Designing an antibody against a HIRAN domain-containing protein

An aspartate in an acidic loop marks this site on a HIRAN domain-containing protein from Micrococcales. The binder is an antibody Fv, with VH and VL each numbered sequentially. All structures and changes in binding here are computed, and none is measured.

Target: MTTRTRVKGSAYAVSDAERARYGGREHLLIAEPDNEADPSAVAAYGKGHRVGYLSTARAASLAPLLAQLPGDAFRVTGSSTTSSTIVLWVDVPKVEPLRRFVRSSA

Starting design: VH: EVQLVESGGGLVQPGGSLRLSCAASGFTFSSYNMNWVRQAPGKGLEWVANIWYDGSSQYYVDSVRGRFTISRDNAKNSLYLQMNSLRAEDTAVYYCARKARYEDPGKEGTLDYWGQGTLVTVSS VL: DIQMTQSPSTLSASVGDRVTITCRASQSLVYLLAWYQQKPRKAPKLLIYKASILESGVPSRFSGSGSGTEFTLTISSLQPDDFATYYCQQKISVRYTFGGGTKVEIK

Predicted structure:
Amino acid sequence: MTTRTRVKGSAYAVSDAERARYGGREHLLIAEPDNEADPSAVAAYGKGHRVGYLSTARAASLAPLLAQLPGDAFRVTGSSTTSSTIVLWVDVPKVEPLRRFVRSSA
Amino acid sequence: EVQLVESGGGLVQPGGSLRLSCAASGFTFSSYNMNWVRQAPGKGLEWVANIWYDGSSQYYVDSVRGRFTISRDNAKNSLYLQMNSLRAEDTAVYYCARKARYEDPGKEGTLDYWGQGTLVTVSS
Amino acid sequence: DIQMTQSPSTLSASVGDRVTITCRASQSLVYLLAWYQQKPRKAPKLLIYKASILESGVPSRFSGSGSGTEFTLTISSLQPDDFATYYCQQKISVRYTFGGGTKVEIK
């Protein structure tokens, strides 16, 4: 079970060209516990490049659960929508199914 | 140009104390998380401690927790390591290292600049 | 903490040789791994970040590859300036860890 979540900009602008080049149908979600601005931050990466972040609220609920998973970073499907700019979306696991998955993998 | 200069190393007996300093220049020191990394003679690198840019959080390797205290004075562009209850295994060159910021894209999270180190010898 | 295992610990090679250094992590780093070069009595220098991206000024004979738990540093044609010790380092955790190092010596 997933929910569609907007990939928000970081403190630095991510251009439409960068979103188009690196964003896509697959993203990696990576917790950044050493991030000086926000230790709960969860970054979204496309094709090896950081393309933005989850919202503070979404990141706070997911980061502790992602930290408990062994193995690779969280691979998620994504999409883009275009109006006046390119907006990237990622399909993140809902918190309760993810919590059950983490618990069963312990 | 970014410069980090460590000082305060020397010879000390087991159980003793020593305070290391790192003078920073060429960048806005108060915007960067800072680290101490040590290297025992003939051995590899070991991360020791870090401190947040505003001094709000500190983390330590388990072997030094409770004995070492990392601190900073942003007005003096200086990083410190207070080392108490020193043991022979603390003998090492101690490096000051800057963490690249997540707000600066590219090298974020790496230790992008290092000092030349200061030697601490703990010996009877 | 994330354990980092480098191999080999020491490597003897001649100028012009292709050398390969391996780093293994106890859990996935994705591609959040850095390589550092350290010459005798000098501080380490950042060489490669994000597993494969060369730091500015690093010669193109250096390359990095890998993701997940296994990473490789390659020097395609060893030069005299490359005799040094190389360390991998994970950056996915607030508590950083380094590999044990690989010393590249002249044969």

Each mutant is compared with the parent, the best design so far. Residues labelled VH or VL, and all edits, belong to the binder; the residues they contact belong to the target.

1. Q: VH Y102 in CDR-H3 lies against E32, D34 and N35 and hydrogen-bonds to D34 and E36, while VL K91 grazes D34. Can VH Y102H + VL K91Y out-bind the parent? A: No, it is predicted to fall far short. No reliable pose emerges. Histidine may lack the tyrosine's reach, and a positive charge near D34 is also lost.

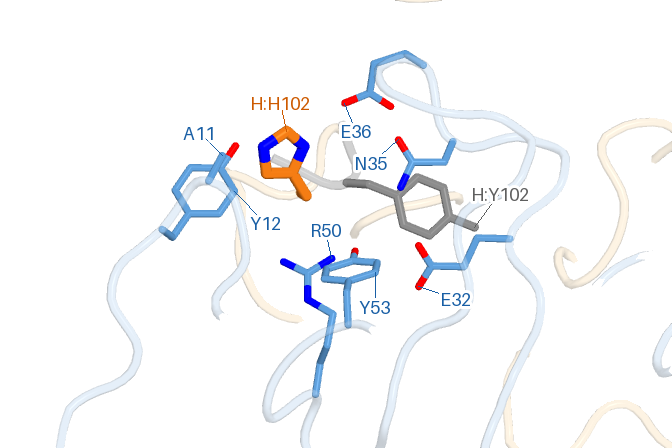
VH Y102H overlaid on the parent's pose near E32, N35 and E36, with the old side chain gray, the new one orange and the target blue. Here and below, any dashes link polar atoms that lie close in one sampled model; the text counts only contacts that most of the models share.

2. Q: VH Y53 touches E36, while VH Y59 and VL V30 make no lasting contact. Does VH Y53F + VH Y59W + VL V30E weaken or strengthen the association? A: It greatly weakens the predicted association. The mutant has no dependable pose, and the old contacts do not explain why.

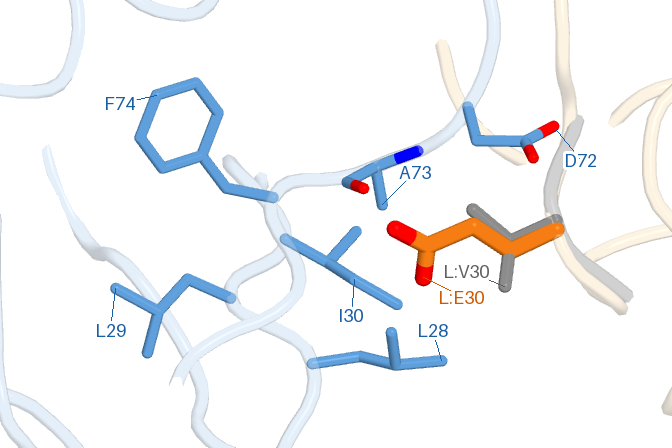
VL V30E overlaid on the parent's pose near L28, I30 and D72.

3. Q: In CDR-L1, VL Y31 rests on Y45, and VL V30 has no regular partner. Does VL V30I + VL Y31D enhance binding? A: No, predicted binding drops sharply. The placement becomes uncertain, perhaps because a small, charged aspartate cannot replace one aromatic ring lying against another.

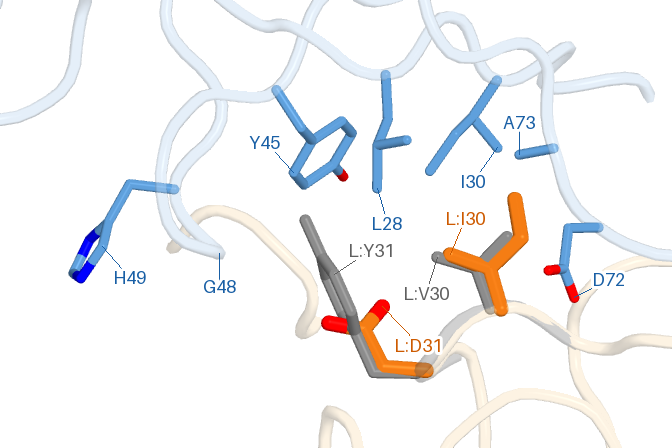
VL V30I + VL Y31D overlaid on the parent's pose near I30, Y45 and H49.

4. Q: VH N33 brushes D34 and E36, and VH R101 leans on E36. Good or bad for binding: VH N33H + VH R101I? A: Very bad, the prediction says. No convincing complex forms. Isoleucine removes a positive charge beside the acidic loop and histidine may crowd it, so either could be responsible.

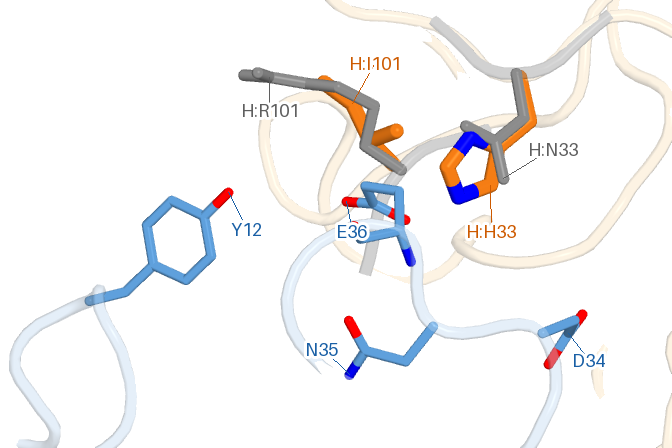
VH N33H + VH R101I overlaid on the parent's pose near D34, N35 and E36.

5. Q: VH W52 in CDR-H2 covers D34, E36 and P39, and VH K99 forms a salt bridge with E36. Does VH W52R + VH K99N make this a better binder? A: Yes, it is predicted to, and this mutant becomes the parent. VH R52 hydrogen-bonds to the backbone of N35 and E36 and still touches P39, while VH N99 has no lasting contact. VL I92 gains D72, and VH P105 leaves Y12. Arginine's flexible hydrogen-bond donors plausibly suit this loop, though the edits are not tested separately.

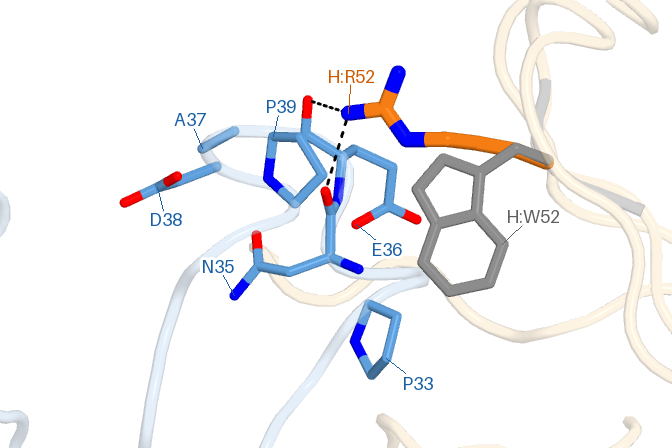
VH W52R near N35, E36 and P39, with the old binder overlaid on the new pose.

6. Q: VH Y59 now touches P33, and VL V30 meets H49 and bonds backbone to backbone with G48. Can VH Y59W + VL V30E out-bind this parent? A: No, its predicted binding is far weaker. No trustworthy pose appears. A larger ring or a new charge may disturb these contacts, but the cause is unclear.

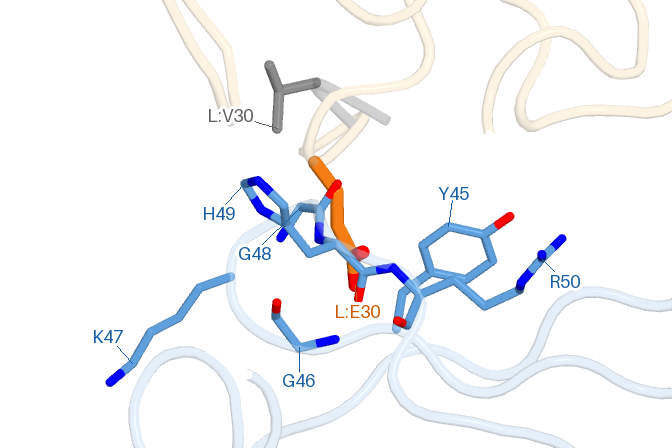
VL V30E overlaid on the parent's pose near G48 and H49.

7. Q: VH Y53 sits against E36, and VL Y96 only skims D34. Does VH Y53F + VL Y96F weaken or strengthen the association? A: It strengthens the predicted association, and both edits carry forward. VH F53 keeps E36, while VL F96 has no regular partner. Elsewhere, VH N33 settles against D34, VH E103 makes a backbone hydrogen bond with Y12, and VL Y31 reaches H49. Removing the hydroxyls may let neighboring residues fit better.

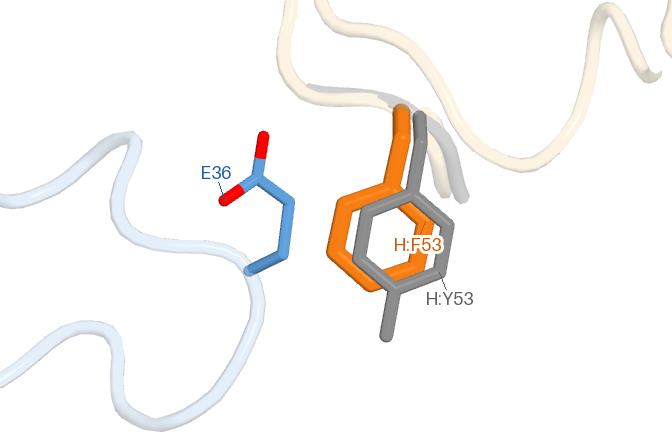
VH Y53F beside E36.

8. Q: VH Y59 touches P33, and VL V30 holds G48 and H49. VL Y31 lies against Y45, H49 and R50, hydrogen-bonding to R50 and the G48 backbone. Does VH Y59W + VL V30E + VL Y31F enhance binding? A: No, predicted binding is greatly reduced. VH W59 spans P33 and D34, but VL E30 and VL F31 shift to K47 and G48, and VL L29 loses I30 and Y45. CDR-L1 seems to slip, possibly for want of the tyrosine hydroxyl.

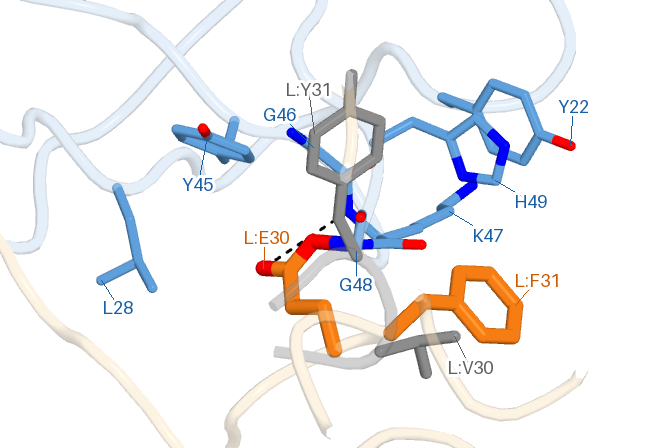
VL V30E + VL Y31F near Y45, K47 and G48, with the old binder overlaid on the new pose.

9. Q: VH E103 contacts Y12, VL Y31 spans Y45 and G48 through R50, and VL S93 touches D72 and hydrogen-bonds to the A31 backbone. Good or bad for binding: VH E103P + VL Y31R + VL S93R? A: Predicted to be very bad. VH P103 touches Y12 without the hydrogen bond. VL R31 keeps G48 and H49 but loses Y45 and R50, and VL R93 moves to P33 and A67. VH N33 also loses D34. The damage is probably shared.

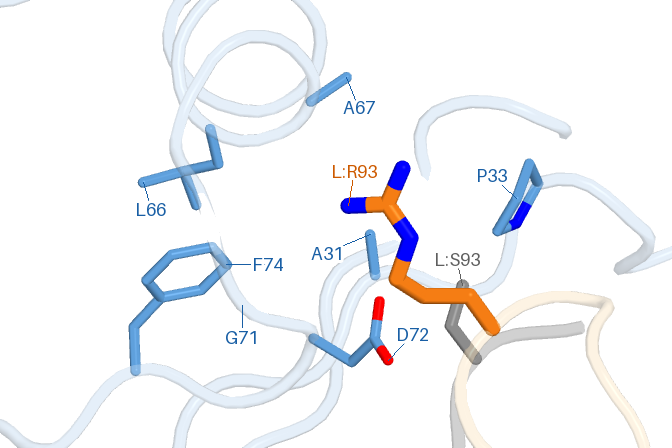
VL S93R near A31, P33, A67 and D72.

10. Q: VL V30 and VL Y31 both bond to the G48 backbone, and the tyrosine also engages Y45, H49 and R50. Does VL V30E + VL Y31F make a better binder? A: No, a far worse one is predicted, with no reliable pose. The pair therefore does harm even without VH Y59W, although neither edit is isolated.

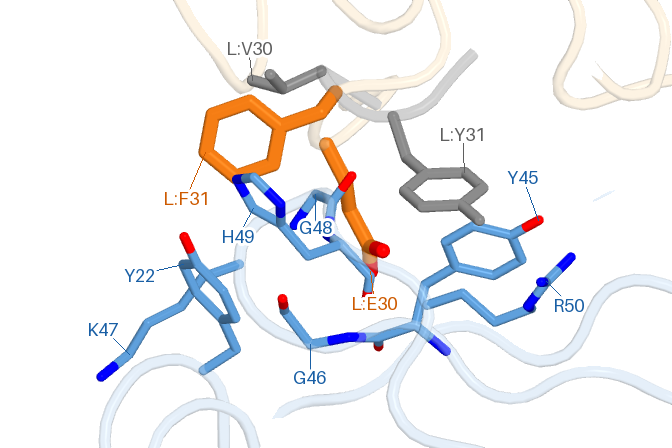
VL V30E + VL Y31F overlaid on the parent's pose near Y45, H49 and R50.

11. Q: VH Y59 touches P33, VL V30 holds G48 and H49, and VL L33 has no lasting target contact. Can VH Y59W + VL V30E + VL L33Y out-bind the parent? A: Yes, in the prediction it can, and it becomes the parent. VH W59 covers P33 and D34, and VL E30 keeps G48 while adding a hydrogen bond to H49. VH N50 gains a hydrogen bond to D34, though VH E103 and VL L29 lose some packing. VL Y33 stays off the target but may support CDR-L1. Since the other two edits fare poorly in mutants 2, 6 and 8, their value seems to depend on context.

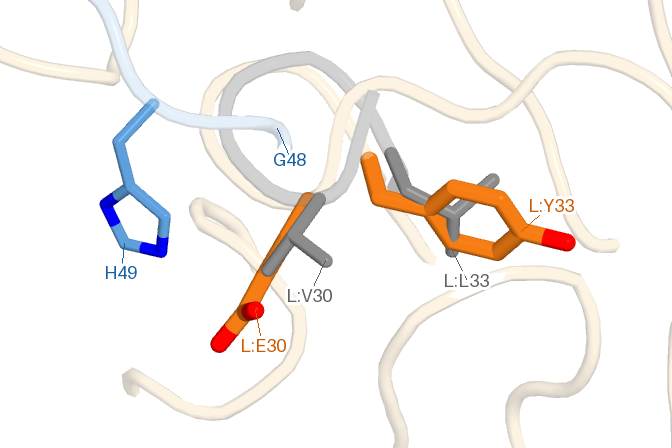
VL V30E + VL L33Y with target residues G48 and H49.

12. Q: VL L29 nestles against I30 and Y45, and VL I92 against I30 and D72. Does VL L29Y + VL I92W weaken or strengthen the association? A: It weakens the predicted association. VL Y29 trades Y45 for L28, and VL W92 trades I30 for A73. Bulky rings probably fit around I30 less well than branched aliphatic side chains.

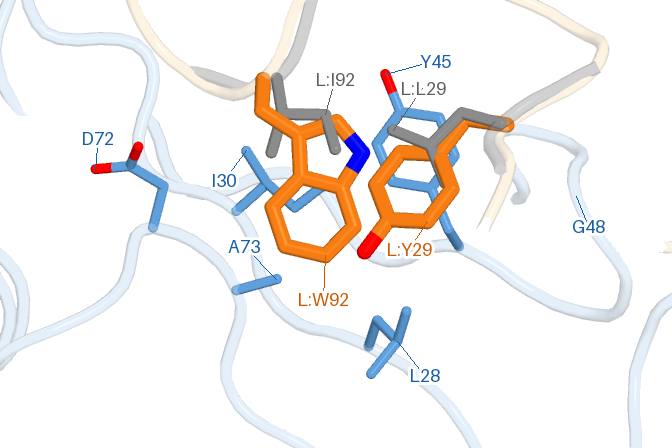
VL L29Y + VL I92W near L28, I30, Y45 and A73.

13. Q: VH Y102 lines the acidic loop, hydrogen-bonding to D34 and E36, while VL Y31 contacts Y45 and G48 through R50. Does VH Y102F + VL Y31D enhance binding? A: No, predicted binding falls steeply, and the pose is unresolved. Phenylalanine lacks a hydroxyl to offer the loop, but VL Y31D, also present in mutant 3, might suffice to explain the loss.

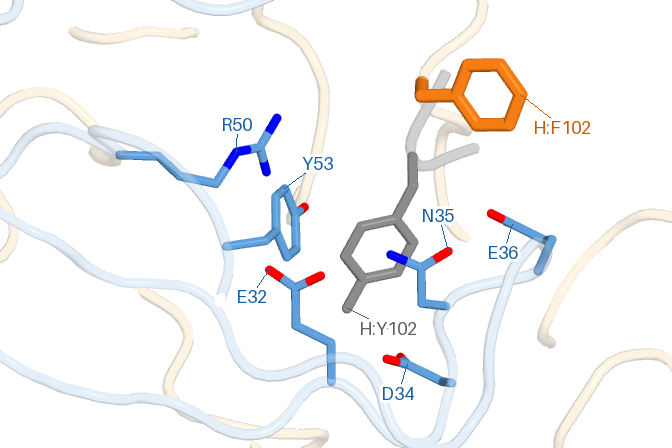
VH Y102F overlaid on the parent's pose near E32, D34 and E36.

14. Q: VH N33 touches D34 and hydrogen-bonds to its backbone, and VL Y31 still rests on Y45, H49 and R50. Good or bad for binding: VH N33Q + VL Y31D? A: Very bad by prediction, with no credible pose. Glutamine may be too long for that bond, but the accompanying loss of the VL tyrosine prevents a separate verdict.

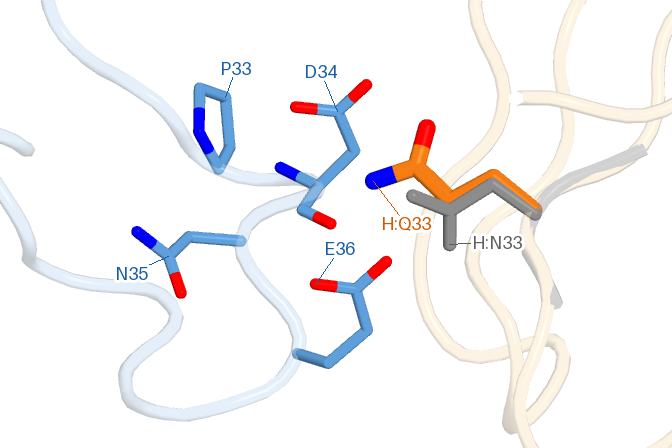
VH N33Q overlaid on the parent's pose near P33, D34 and N35.

15. Q: VH F53 touches E36, and VH E108 forms a salt bridge with R50. Does VH F53Y + VH E108D make a better binder? A: No, it is predicted to be about the same, so the parent stays. VH Y53 keeps E36, and VH D108 keeps the bridge but sits near the like-charged E32. Both swaps appear tolerated, unless their effects cancel.

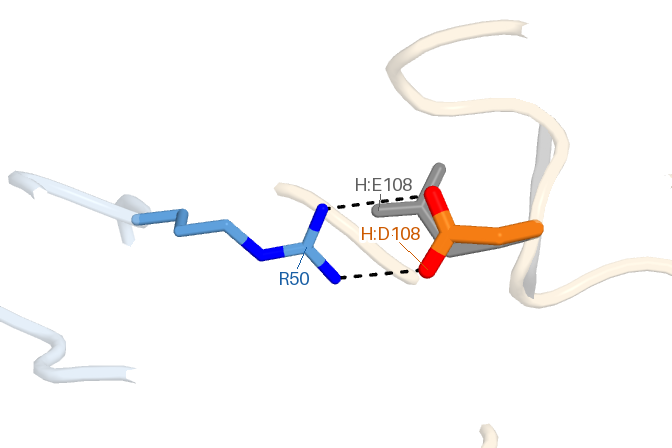
VH E108D beside R50.

The best design is mutant 11, which has a confidently modelled interface and is predicted to bind far better than the start. It carries VH W52R + Y53F + Y59W + K99N and VL V30E + L33Y + Y96F.

Final design: VH: EVQLVESGGGLVQPGGSLRLSCAASGFTFSSYNMNWVRQAPGKGLEWVANIRFDGSSQWYVDSVRGRFTISRDNAKNSLYLQMNSLRAEDTAVYYCARNARYEDPGKEGTLDYWGQGTLVTVSS VL: DIQMTQSPSTLSASVGDRVTITCRASQSLEYLYAWYQQKPRKAPKLLIYKASILESGVPSRFSGSGSGTEFTLTISSLQPDDFATYYCQQKISVRFTFGGGTKVEIK

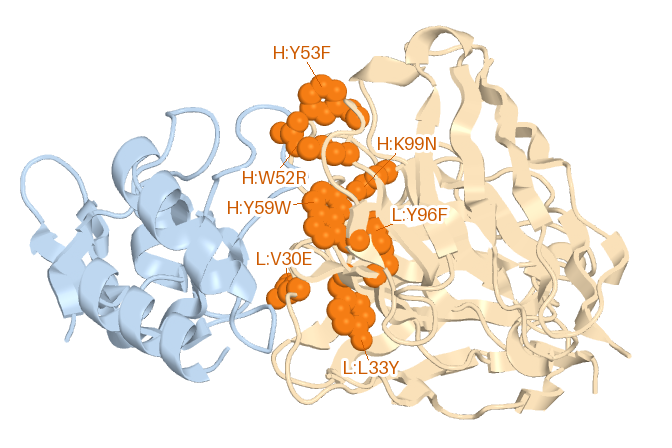
The final complex, with the target pale blue, the binder pale orange and the changed side chains as orange spheres.

At the target's acidic loop, E32 through E36, the predictions favor hydrogen-bond donors and aromatic rings. VH N33, N50, R52 and Y102 supply hydrogen bonds, VL K91 pairs with D34, VH W59 covers P33 and D34, and either phenylalanine or tyrosine serves at VH 53.

Around the target's Y45 and G48 through R50, they favor tyrosine at VL 31, an acid at VH 108 and, in the right context, glutamate at VL 30. Aliphatic VL L29 and I92 suit the target's I30, while VL S93 bonds to A31 and VL R95 pairs with D72.

The predictions argue against bulky rings around the target's I30 and against replacing VL Y31 or VH Y102. Every mutant that changes either tyrosine fares far worse, though always alongside other edits.